The binder covered a surface of the bacterial ribosome maturation factor RimP made up of an exposed strand, the helix beside it and the surrounding loops. All structures were predicted, and each effect described here reflects a computed assessment of the interface rather than a measurement.

Target sequence: MSLEKDIESFVKSLDLELYEISVARDGDDSIYRVNVLSTQIEDGKKKGVSLDECVHLSRLISPLLDVTPPMSGEYRLEVGTPGIERKVSTLKQFVLSIGERVALTLKSKEKLKGLLLRVEESNIYLDVDAEEVCVEFAQISKAKTYFEW

Starting 71-residue minibinder: MKKLKFDVKVRKKGDYYEVVISVNGNPVIKFIIYDPKNNRIIEIRLIFVNPKEFEKIVDKALELVKEALKQ

The two are predicted to dock like this:
């Protein structure tokens, strides 16, 4: 039973999904970062993560980290979203990013961008200028979400 | 009582606002909203050193976020 599995259980208990757990450095400080997203739909749109949900999740995670420290020494806990423009690296992260705009660089060096429509098995479907384009996950070299205002 | 200096910074970035709450110069809450009328938050970051430090500041920080969004 891993610490990350316990954290994911807490995240799911709030009807959220775990996007990524990572460790970062900010000067001399270590940051244990827990990024979450919602896949729930509200008024036809993907529900955002609220500040109250992040606070609640922090209160669930903190005692677990006191008992099972994720690293030696002092660290800060960060709970939040992965950001509006972020790297997408795994199939799970693509699933969690459905409904967002993504920019892909393929192994062929070809670049595509558009609205992420769905993920079926290992196939990624984008709306590129009103045309549906299918890309196999294994052919993707880099991917990120991007935001248009 | 130890003095906790809360600082609130609000910046307009294009069609959205960035809000940062800091305590003694260290950011503890950062979020971005892009539709103030609907209060749609698109990025949140909540940062603290440990549970005890978090509980000292969280209620006041949440209050300051609510006040910043009333603009």
């Amino acid at each position: 039973m891993s610490l990350e599995k316990d954290i994911e259980s807490f995240v799911k208990s709030l009807d959220l999904e775990l996007y990524e757990i990572s460790v970062a450095r900010d000067g001399d400080d270590s940051i244990y970062r827990v990024n979450v997203l919602s896949t729930q739909i509200e008024d036809g749109k993907k529900k955002g993560v609220s500040l109250d949900e992040c606070v609640h999740l922090s209160r669930l995670i903190s005692p677990l980290l006191d008992v099972t420290p994720p690293m030696s020494g002092e660290y800060r806990l960060e709970v939040g979203t992965p950001g509006i423009e972020r790297k997408v690296s795994t199939l799970k992260q693509f699933v969690l990013s459905i409904g967002e705009r993504v920019a892909l660089t393929l192994k062929s060096k070809e670049k595509l961008k558009g609205l992420l429509l769905r993920v079926e098995e290992s196939n990624i479907y984008l709306d590129v200028d009103a045309e549906e384009v299918c890309v196999e996950f294994a052919q993707i070299s880099k991917a990120k979400t991007y935001f248009e205002w | 009582m130890k003095k906790l200096k809360f600082d609130v910074k609000v910046r307009k970035k294009g069609d959205y606002y960035e809000v940062v709450i800091s305590v003694n110069g260290n950011p503890v809450i950062k979020f971005i909203i892009y539709d103030p009328k609907n209060n749609r938050i698109i990025e949140i970051r909540l940062i603290f050193v440990n549970p005890k430090e978090f509980e000292k500041i969280v209620d006041k920080a949440l209050e300051l976020v609510k006040e910043a969004l009333k603009q």

Each mutant was made from, and compared with, the best design so far, called the incumbent. Substitutions always refer to the binder.

## Mutant 1: R40Q, L46M

Binder Arg40 lay near the like-charged target Lys45, and Leu46 touched target Cys54 and Val55. The pair was computed to be neutral and was not kept. Gln40 had no stable partner, while Met46 retained the leucine's contacts and added target Leu51, suggesting some tolerance among aliphatic side chains.

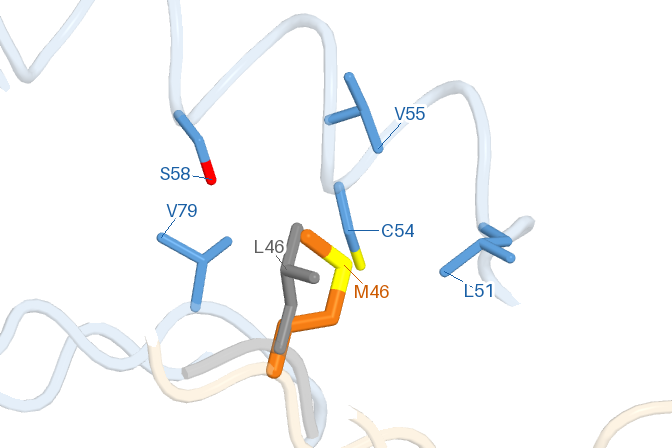
L46M near target Leu51, Cys54 and Val55, with the old side chain gray, the new one orange and target residues blue. Dashes in these pictures mark polar contacts in a single prediction; only those that persist from model to model count as bonds in the text.

## Mutant 2: I29M, F48D, V49D, V58Y

Binder Ile29 touched target Leu51, Phe48 lay against target Ser58 and Leu77, and Val49 and Val58 met target Arg76 and Val55, respectively. Replacing them was computed to be strongly unfavorable. No reliable binding mode emerged, possibly because aspartates are costly to bury where nonpolar groups had sat.

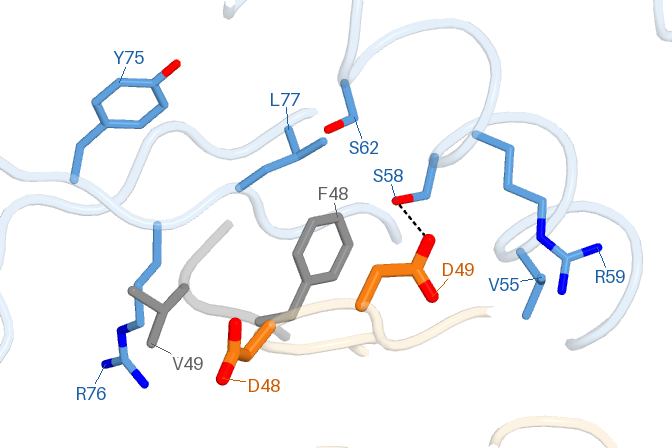
F48D and V49D near target Ser58, Arg76 and Leu77.

## Mutant 3: R40Q, E55Y, V65W

Besides Arg40, near target Lys45, this mutant altered two binder helix residues: Glu55, salt-bridged to target Arg59, and Val65, against target Leu51. The computed effect was unfavorable. Tyr55 traded the salt bridge for packing and a hydrogen bond to the backbone of target Ser58, while Gln40 and Trp65 made no lasting contacts. The gains apparently did not cover the losses.

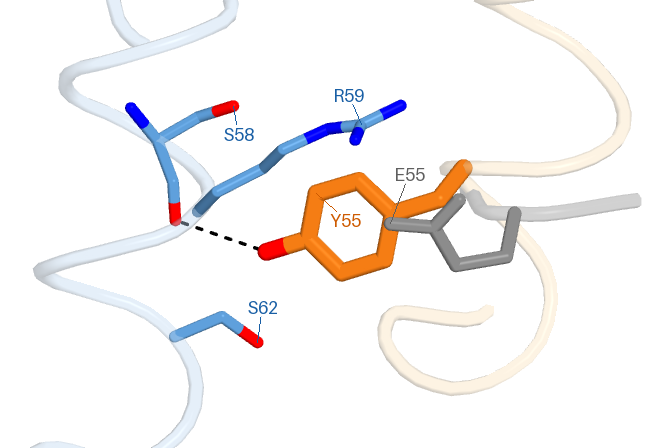
E55Y near target Ser58, Arg59 and Ser62.

## Mutant 4: E43D, F48M, E55T

Binder Glu43 rested on target Gly83, Phe48 on target Ser58 and Leu77, and Glu55 paired with target Arg59. The set was computed to be unfavorable. Asp43 gained a hydrogen bond to target Thr81, but Met48 lost target Ser58 and Thr55 only grazed target Arg59. Reduced packing and the missing charge pair could each have contributed.

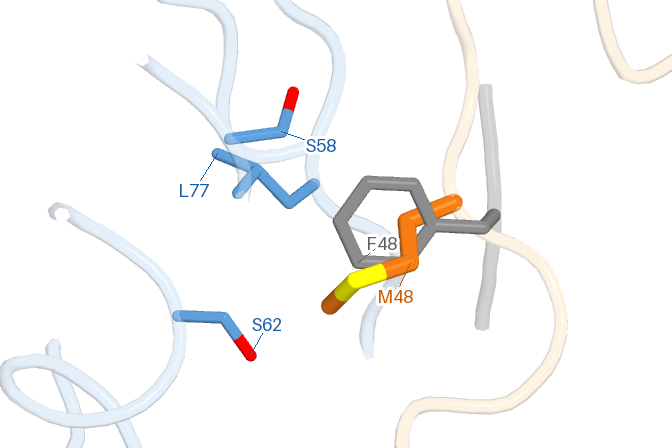
F48M near target Ser58, Ser62 and Leu77.

## Mutant 5: I42N, L46I, I47S

On the binder's fourth strand, Ile42 touched target Ile84, Leu46 met target Cys54 and Val55, and Ile47 met target Arg76 and Glu78. Computed to be favorable, this mutant became the incumbent. Asn42 stayed against target Ile84, Ile46 added target Leu51, and Ser47 hydrogen-bonded to target Arg76. Isoleucine's preference for strands and serine's fit with charged neighbors may have helped, although neither was tested alone.

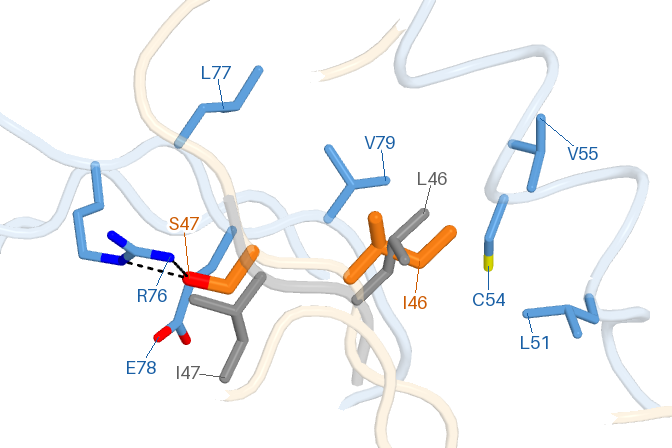
L46I and I47S near target Leu51, Cys54, Arg76 and Glu78.

## Mutant 6: D35Q, I46M, F54L

Binder Asp35 grazed target Trp149, Ile46 contacted target Leu51, Cys54 and Val55, and Phe54 covered target Val55 and Ser58. The computed result was highly unfavorable, and the binder could not be placed with confidence. Since Met46 had been tolerated earlier, loss of the Phe54 ring was a plausible but unproven cause.

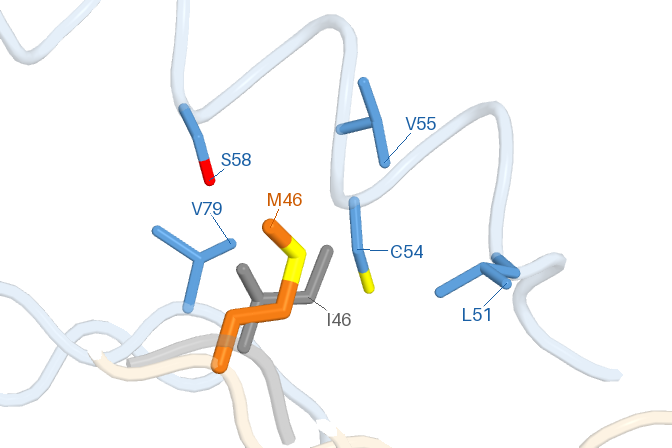
I46M near target Leu51, Cys54 and Val55.

## Mutant 7: Y34F, I46F, S47A

Binder Tyr34 touched target Ile84 and Trp149, Ile46 faced the target helix, and Ser47 bonded to target Arg76. These substitutions were computed to be markedly unfavorable, leaving no dependable complex. A ring at position 46 may have crowded the interface, and two hydroxyls were also removed.

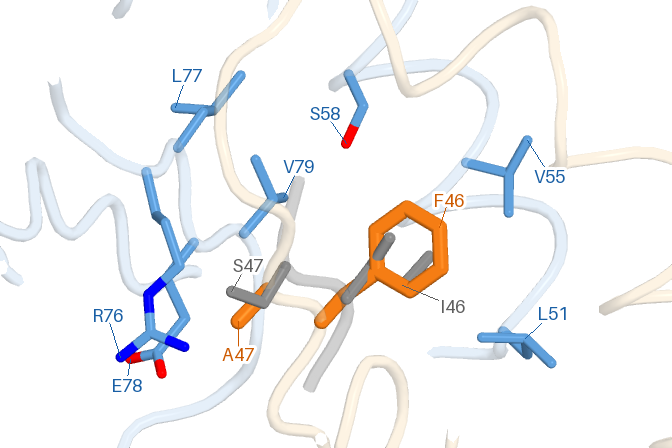
I46F and S47A near target Leu51, Val55 and Arg76.

## Mutant 8: Y34S, R40N, N42D, E43R

Binder Tyr34 and Asn42 touched target Ile84, Glu43 met target Gly83, and Arg40 had no regular partner. The combination was computed to be very unfavorable. Asp42 and Arg43 stayed on the target loop, but Ser34 and Asn40 were unengaged, and binder Ser47, Pro51 and Phe54 each lost a contact. Such distant changes suggested that the whole binder had shifted.

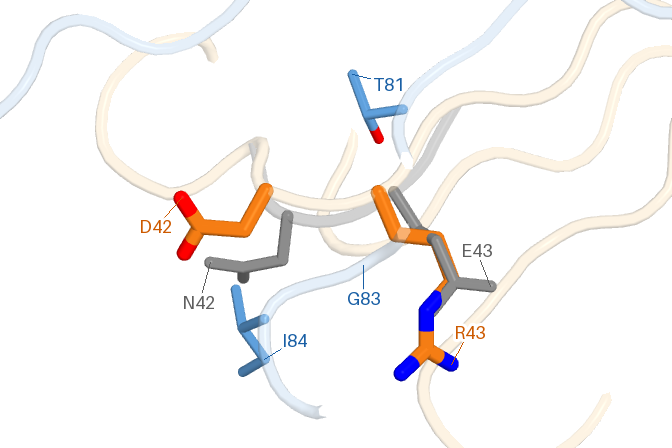
N42D and E43R near target Thr81, Gly83 and Ile84.

## Mutant 9: D15N, V58I

Asp15, in a binder loop, brushed target Trp149, and Val58, in the binder helix, touched target Val55. The pair was computed to be favorable and was carried forward. Asn15 settled against target Trp149, and Ile58 retained target Val55. A neutral amide may suit the indole better than a charge, or the extra methyl may have tightened helix packing.

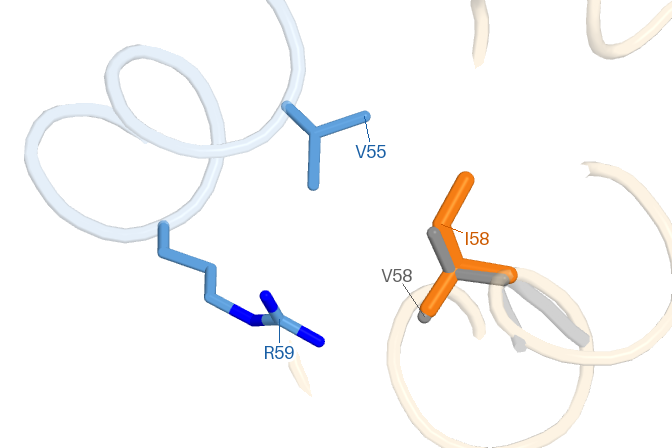
V58I near target Val55 and Arg59.

## Mutant 10: F48L, N50S

Binder Phe48 spanned target Ser58, Ser62 and Leu77, while Asn50 skimmed target Ser62 and Asp66. The mutant was computed to be strongly unfavorable. Ser50 remained marginal, and Leu48 held target Leu77 but reached neither serine. Leucine was probably too short to bridge the target's strand and helix.

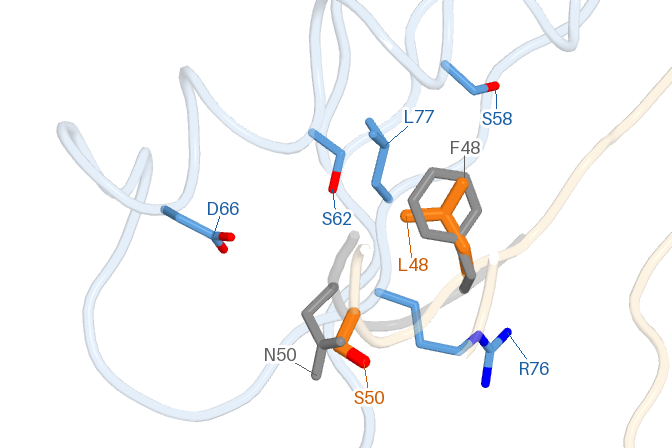
F48L and N50S near target Ser58, Ser62, Asp66 and Leu77.

## Mutant 11: I44A, E55Q

Binder Ile44 nestled among target Ser50, Leu51 and Cys54, with its backbone bonded to target Thr81, and Glu55 paired with target Arg59. A large unfavorable effect was computed. Both new residues made only faint contact, and the Thr81 bonds disappeared. The likely cost was a hydrophobic anchor and a charge pair, although binder Asp59 took over the salt bridge.

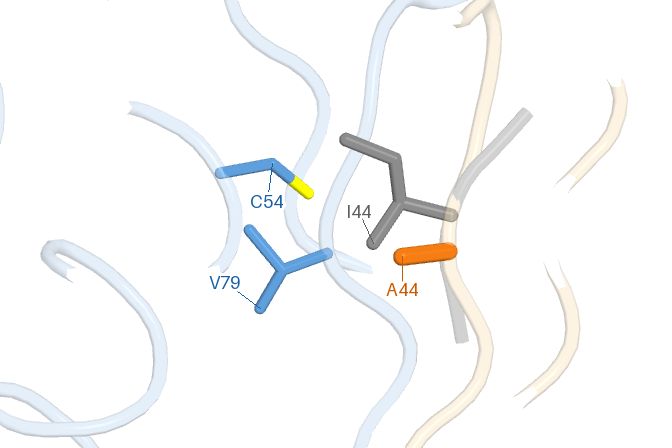
I44A near target Cys54 and Val79, with the old binder laid onto the new pose.

## Mutant 12: N26K, N39D, I41Y, P51A

Binder Asn26 grazed target Arg76, Asn39 was unengaged, Ile41 touched target Ile84 and Phe147, and Pro51 met target Ser62, Pro63 and Asp66. Together the substitutions were computed to be favorable, giving a new incumbent. Lys26 formed a salt bridge with target Asp29, Asp39 brushed target Gly48, and Tyr41 kept target Phe147. The Ala51 backbone hydrogen-bonded to target Ser62 and Asp66, presumably through the amide hydrogen that proline lacks. Either new polar link could explain the gain.

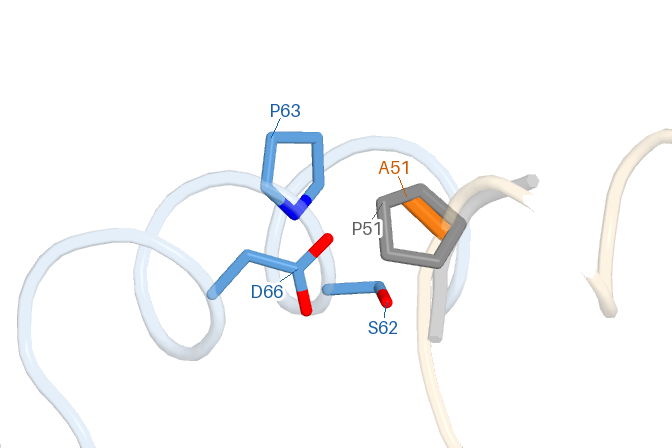
P51A near target Ser62, Pro63 and Asp66.

## Mutant 13: R40E, I44H, A51L

Binder Arg40 now touched target Lys46, Ile44 sat against target Leu51 and Cys54, and Ala51 against target Ser62 and Pro63. Their replacement was computed to be highly unfavorable. No trustworthy arrangement was found, perhaps because histidine was too polar for its site or leucine too bulky.

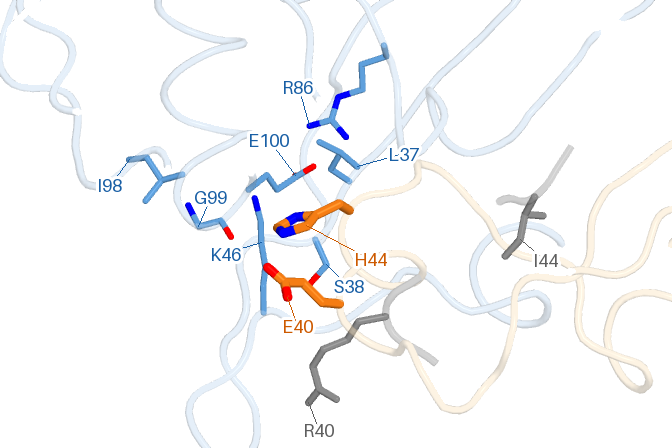
I44H and R40E near target Lys46, Arg86 and Glu100, with the mutant laid onto the earlier design's pose.

## Mutant 14: R40P, Y41L, N50S

In the binder loops, Arg40 contacted target Lys46, Tyr41 met target Phe147, and Asn50 skimmed target Ser62 and Asp66. The computed outcome was unfavorable. Leu41 added target Ile84 and Ser50 changed little, but Pro40 was unengaged and binder Tyr34 lost target Phe147. Proline may have distorted its loop.

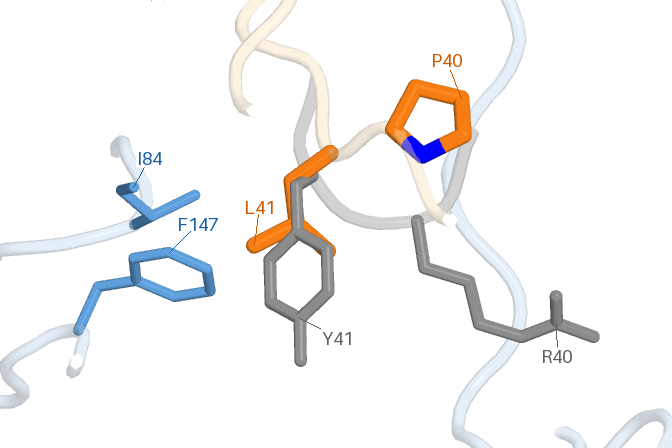
R40P and Y41L near target Ile84 and Phe147, with the old binder laid onto the new pose.

## Mutant 15: I44Y, S47D

Binder Ile44 occupied the site at target Ser50, Leu51 and Cys54, and Ser47 bonded to target Arg76. This pair was computed to be severely unfavorable, with no well-defined complex. Aspartate could in principle pair with arginine, so an oversized tyrosine seemed the likelier cause, though aspartate also suits strands poorly.

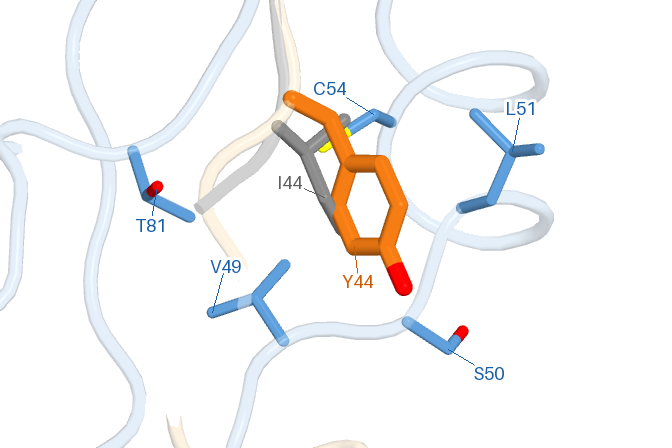
I44Y near target Ser50, Leu51, Cys54 and Thr81.

## Mutant 16: K26I, E43D, S47Y, E53K

Binder Lys26, Glu43 and Ser47 engaged target Asp29, Gly83 and Arg76, respectively, while Glu53 had no consistent contact. The computed effect was strongly unfavorable. The binder's placement became uncertain, so contacts offered no explanation, though removing a salt bridge and enlarging position 47 were both candidates.

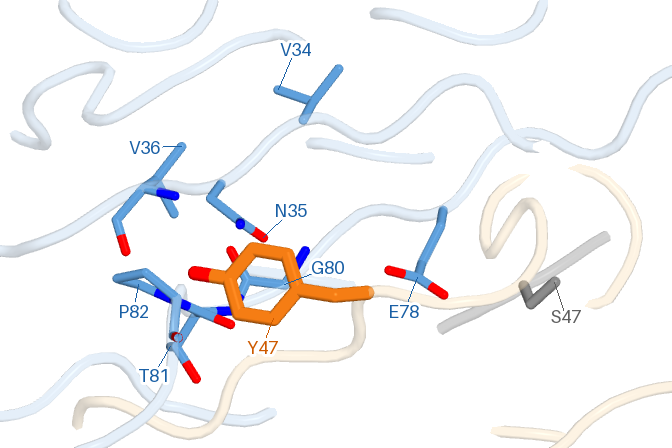
S47Y near target Asn35, Glu78 and Gly80, with the mutant laid onto the earlier design's pose.

## Mutant 17: I29F, N42D, E43I

Binder Ile29 lightly touched target Leu51, Asn42 grazed target Thr81 and Ile84, and Glu43 rested on target Gly83. The mutant was computed to be unfavorable. Phe29 packed against target Leu51, Asp42 bonded to the backbone of target Ile84, and Ile43 kept target Gly83. However, binder Arg40, Tyr41 and Ile46 each lost a partner, which may have outweighed the local gains.

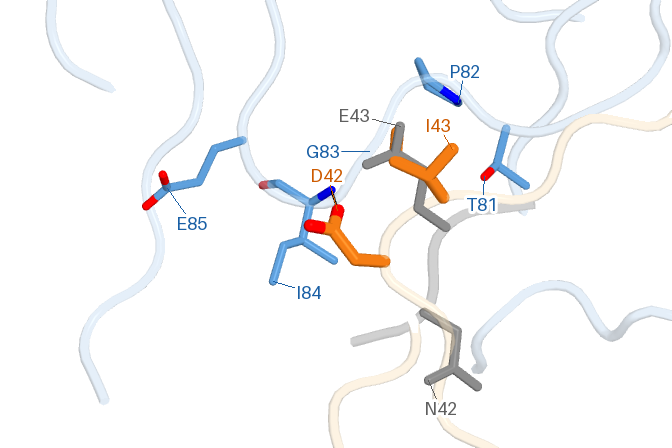
E43I and N42D near target Thr81, Gly83 and Ile84.

## Mutant 18: S47T, N50S

Binder Ser47 hydrogen-bonded to target Arg76, and Asn50 lay just within reach of target Ser62 and Asp66. Essentially no change was computed, and the incumbent stayed. Thr47 leaned on target Arg76 and bonded to target Glu78, apparently an even exchange. Ser50 remained marginal, and its tolerance here pointed to F48L as the main liability in mutant 10.

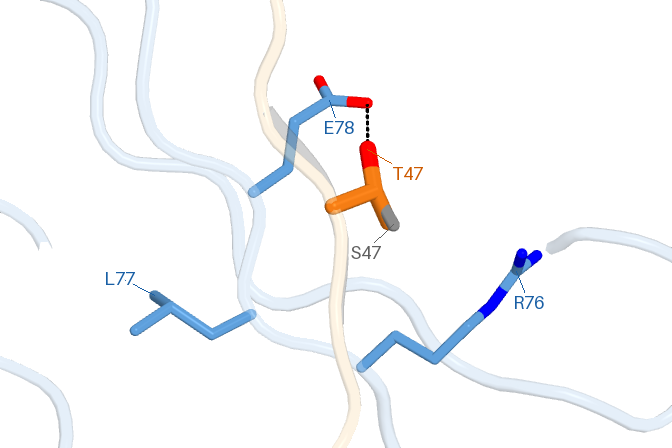
S47T near target Arg76, Leu77 and Glu78.

## Mutant 19: I44D, I46K, E55Y

Binder Ile44 and Ile46 covered target Leu51 and Cys54 and made backbone bonds to target Thr81 and Val79, while Glu55 paired with target Arg59. The set was computed to be very unfavorable. The binder adopted a different pose, with Asp44 and Lys46 disengaged and Tyr55 on target Leu51, Asp52 and Val55. The nonpolar patch probably could not accommodate buried charges.

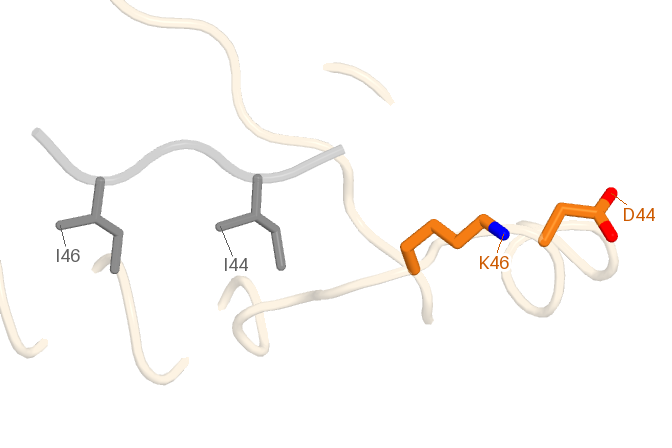
I44D and I46K, with the old binder laid onto the new pose and no target residue close enough to be drawn.

## Final design

Mutant 12 was the best design overall, and its accumulated changes were computed to be strongly favorable relative to the start. It carried I42N, L46I and I47S from mutant 5, D15N and V58I from mutant 9, and its own N26K, N39D, I41Y and P51A.

Final sequence: MKKLKFDVKVRKKGNYYEVVISVNGKPVIKFIIYDPKNDRYNEIRISFVNAKEFEKIIDKALELVKEALKQ

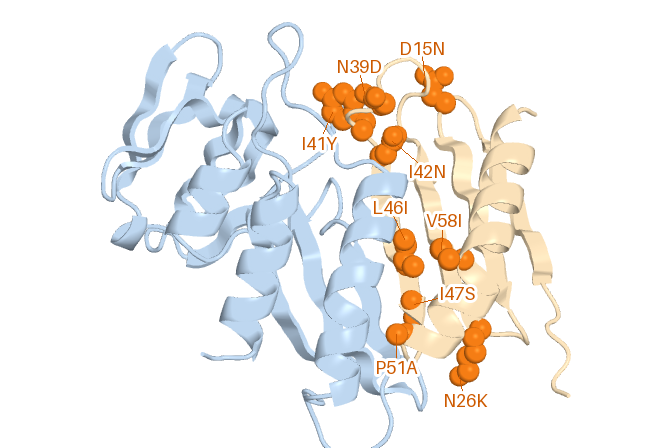
The final complex, with the target pale blue, the binder pale orange and side chains that differ from the start as orange spheres.

The predictions favored a binder strand whose backbone paired with target Thr81, Val79 and Leu77 through positions 44, 46 and 48. The preferred side chains were isoleucine at 44, a medium aliphatic residue at 46 and phenylalanine at 48, all facing the target helix, with a small hydroxyl residue at 47 beside target Arg76 and Glu78.

On the binder helix, the favored design placed nonpolar Phe54, Ile58, Leu62 and Val65 over target Val55 and Leu51, Glu55 opposite target Arg59, and a small residue with a free backbone amide at 51. At the edges, binder Lys26 paired with target Asp29, and Tyr34 and Tyr41 met target Phe147.

Because substitutions came in groups, these individual preferences remained inferences. The predictions disfavored mutants that put charge at 44, 46 or 48, placed rings at 44, 46 or 47, shrank Ile44, Phe48 or Phe54, or removed the acid at 55.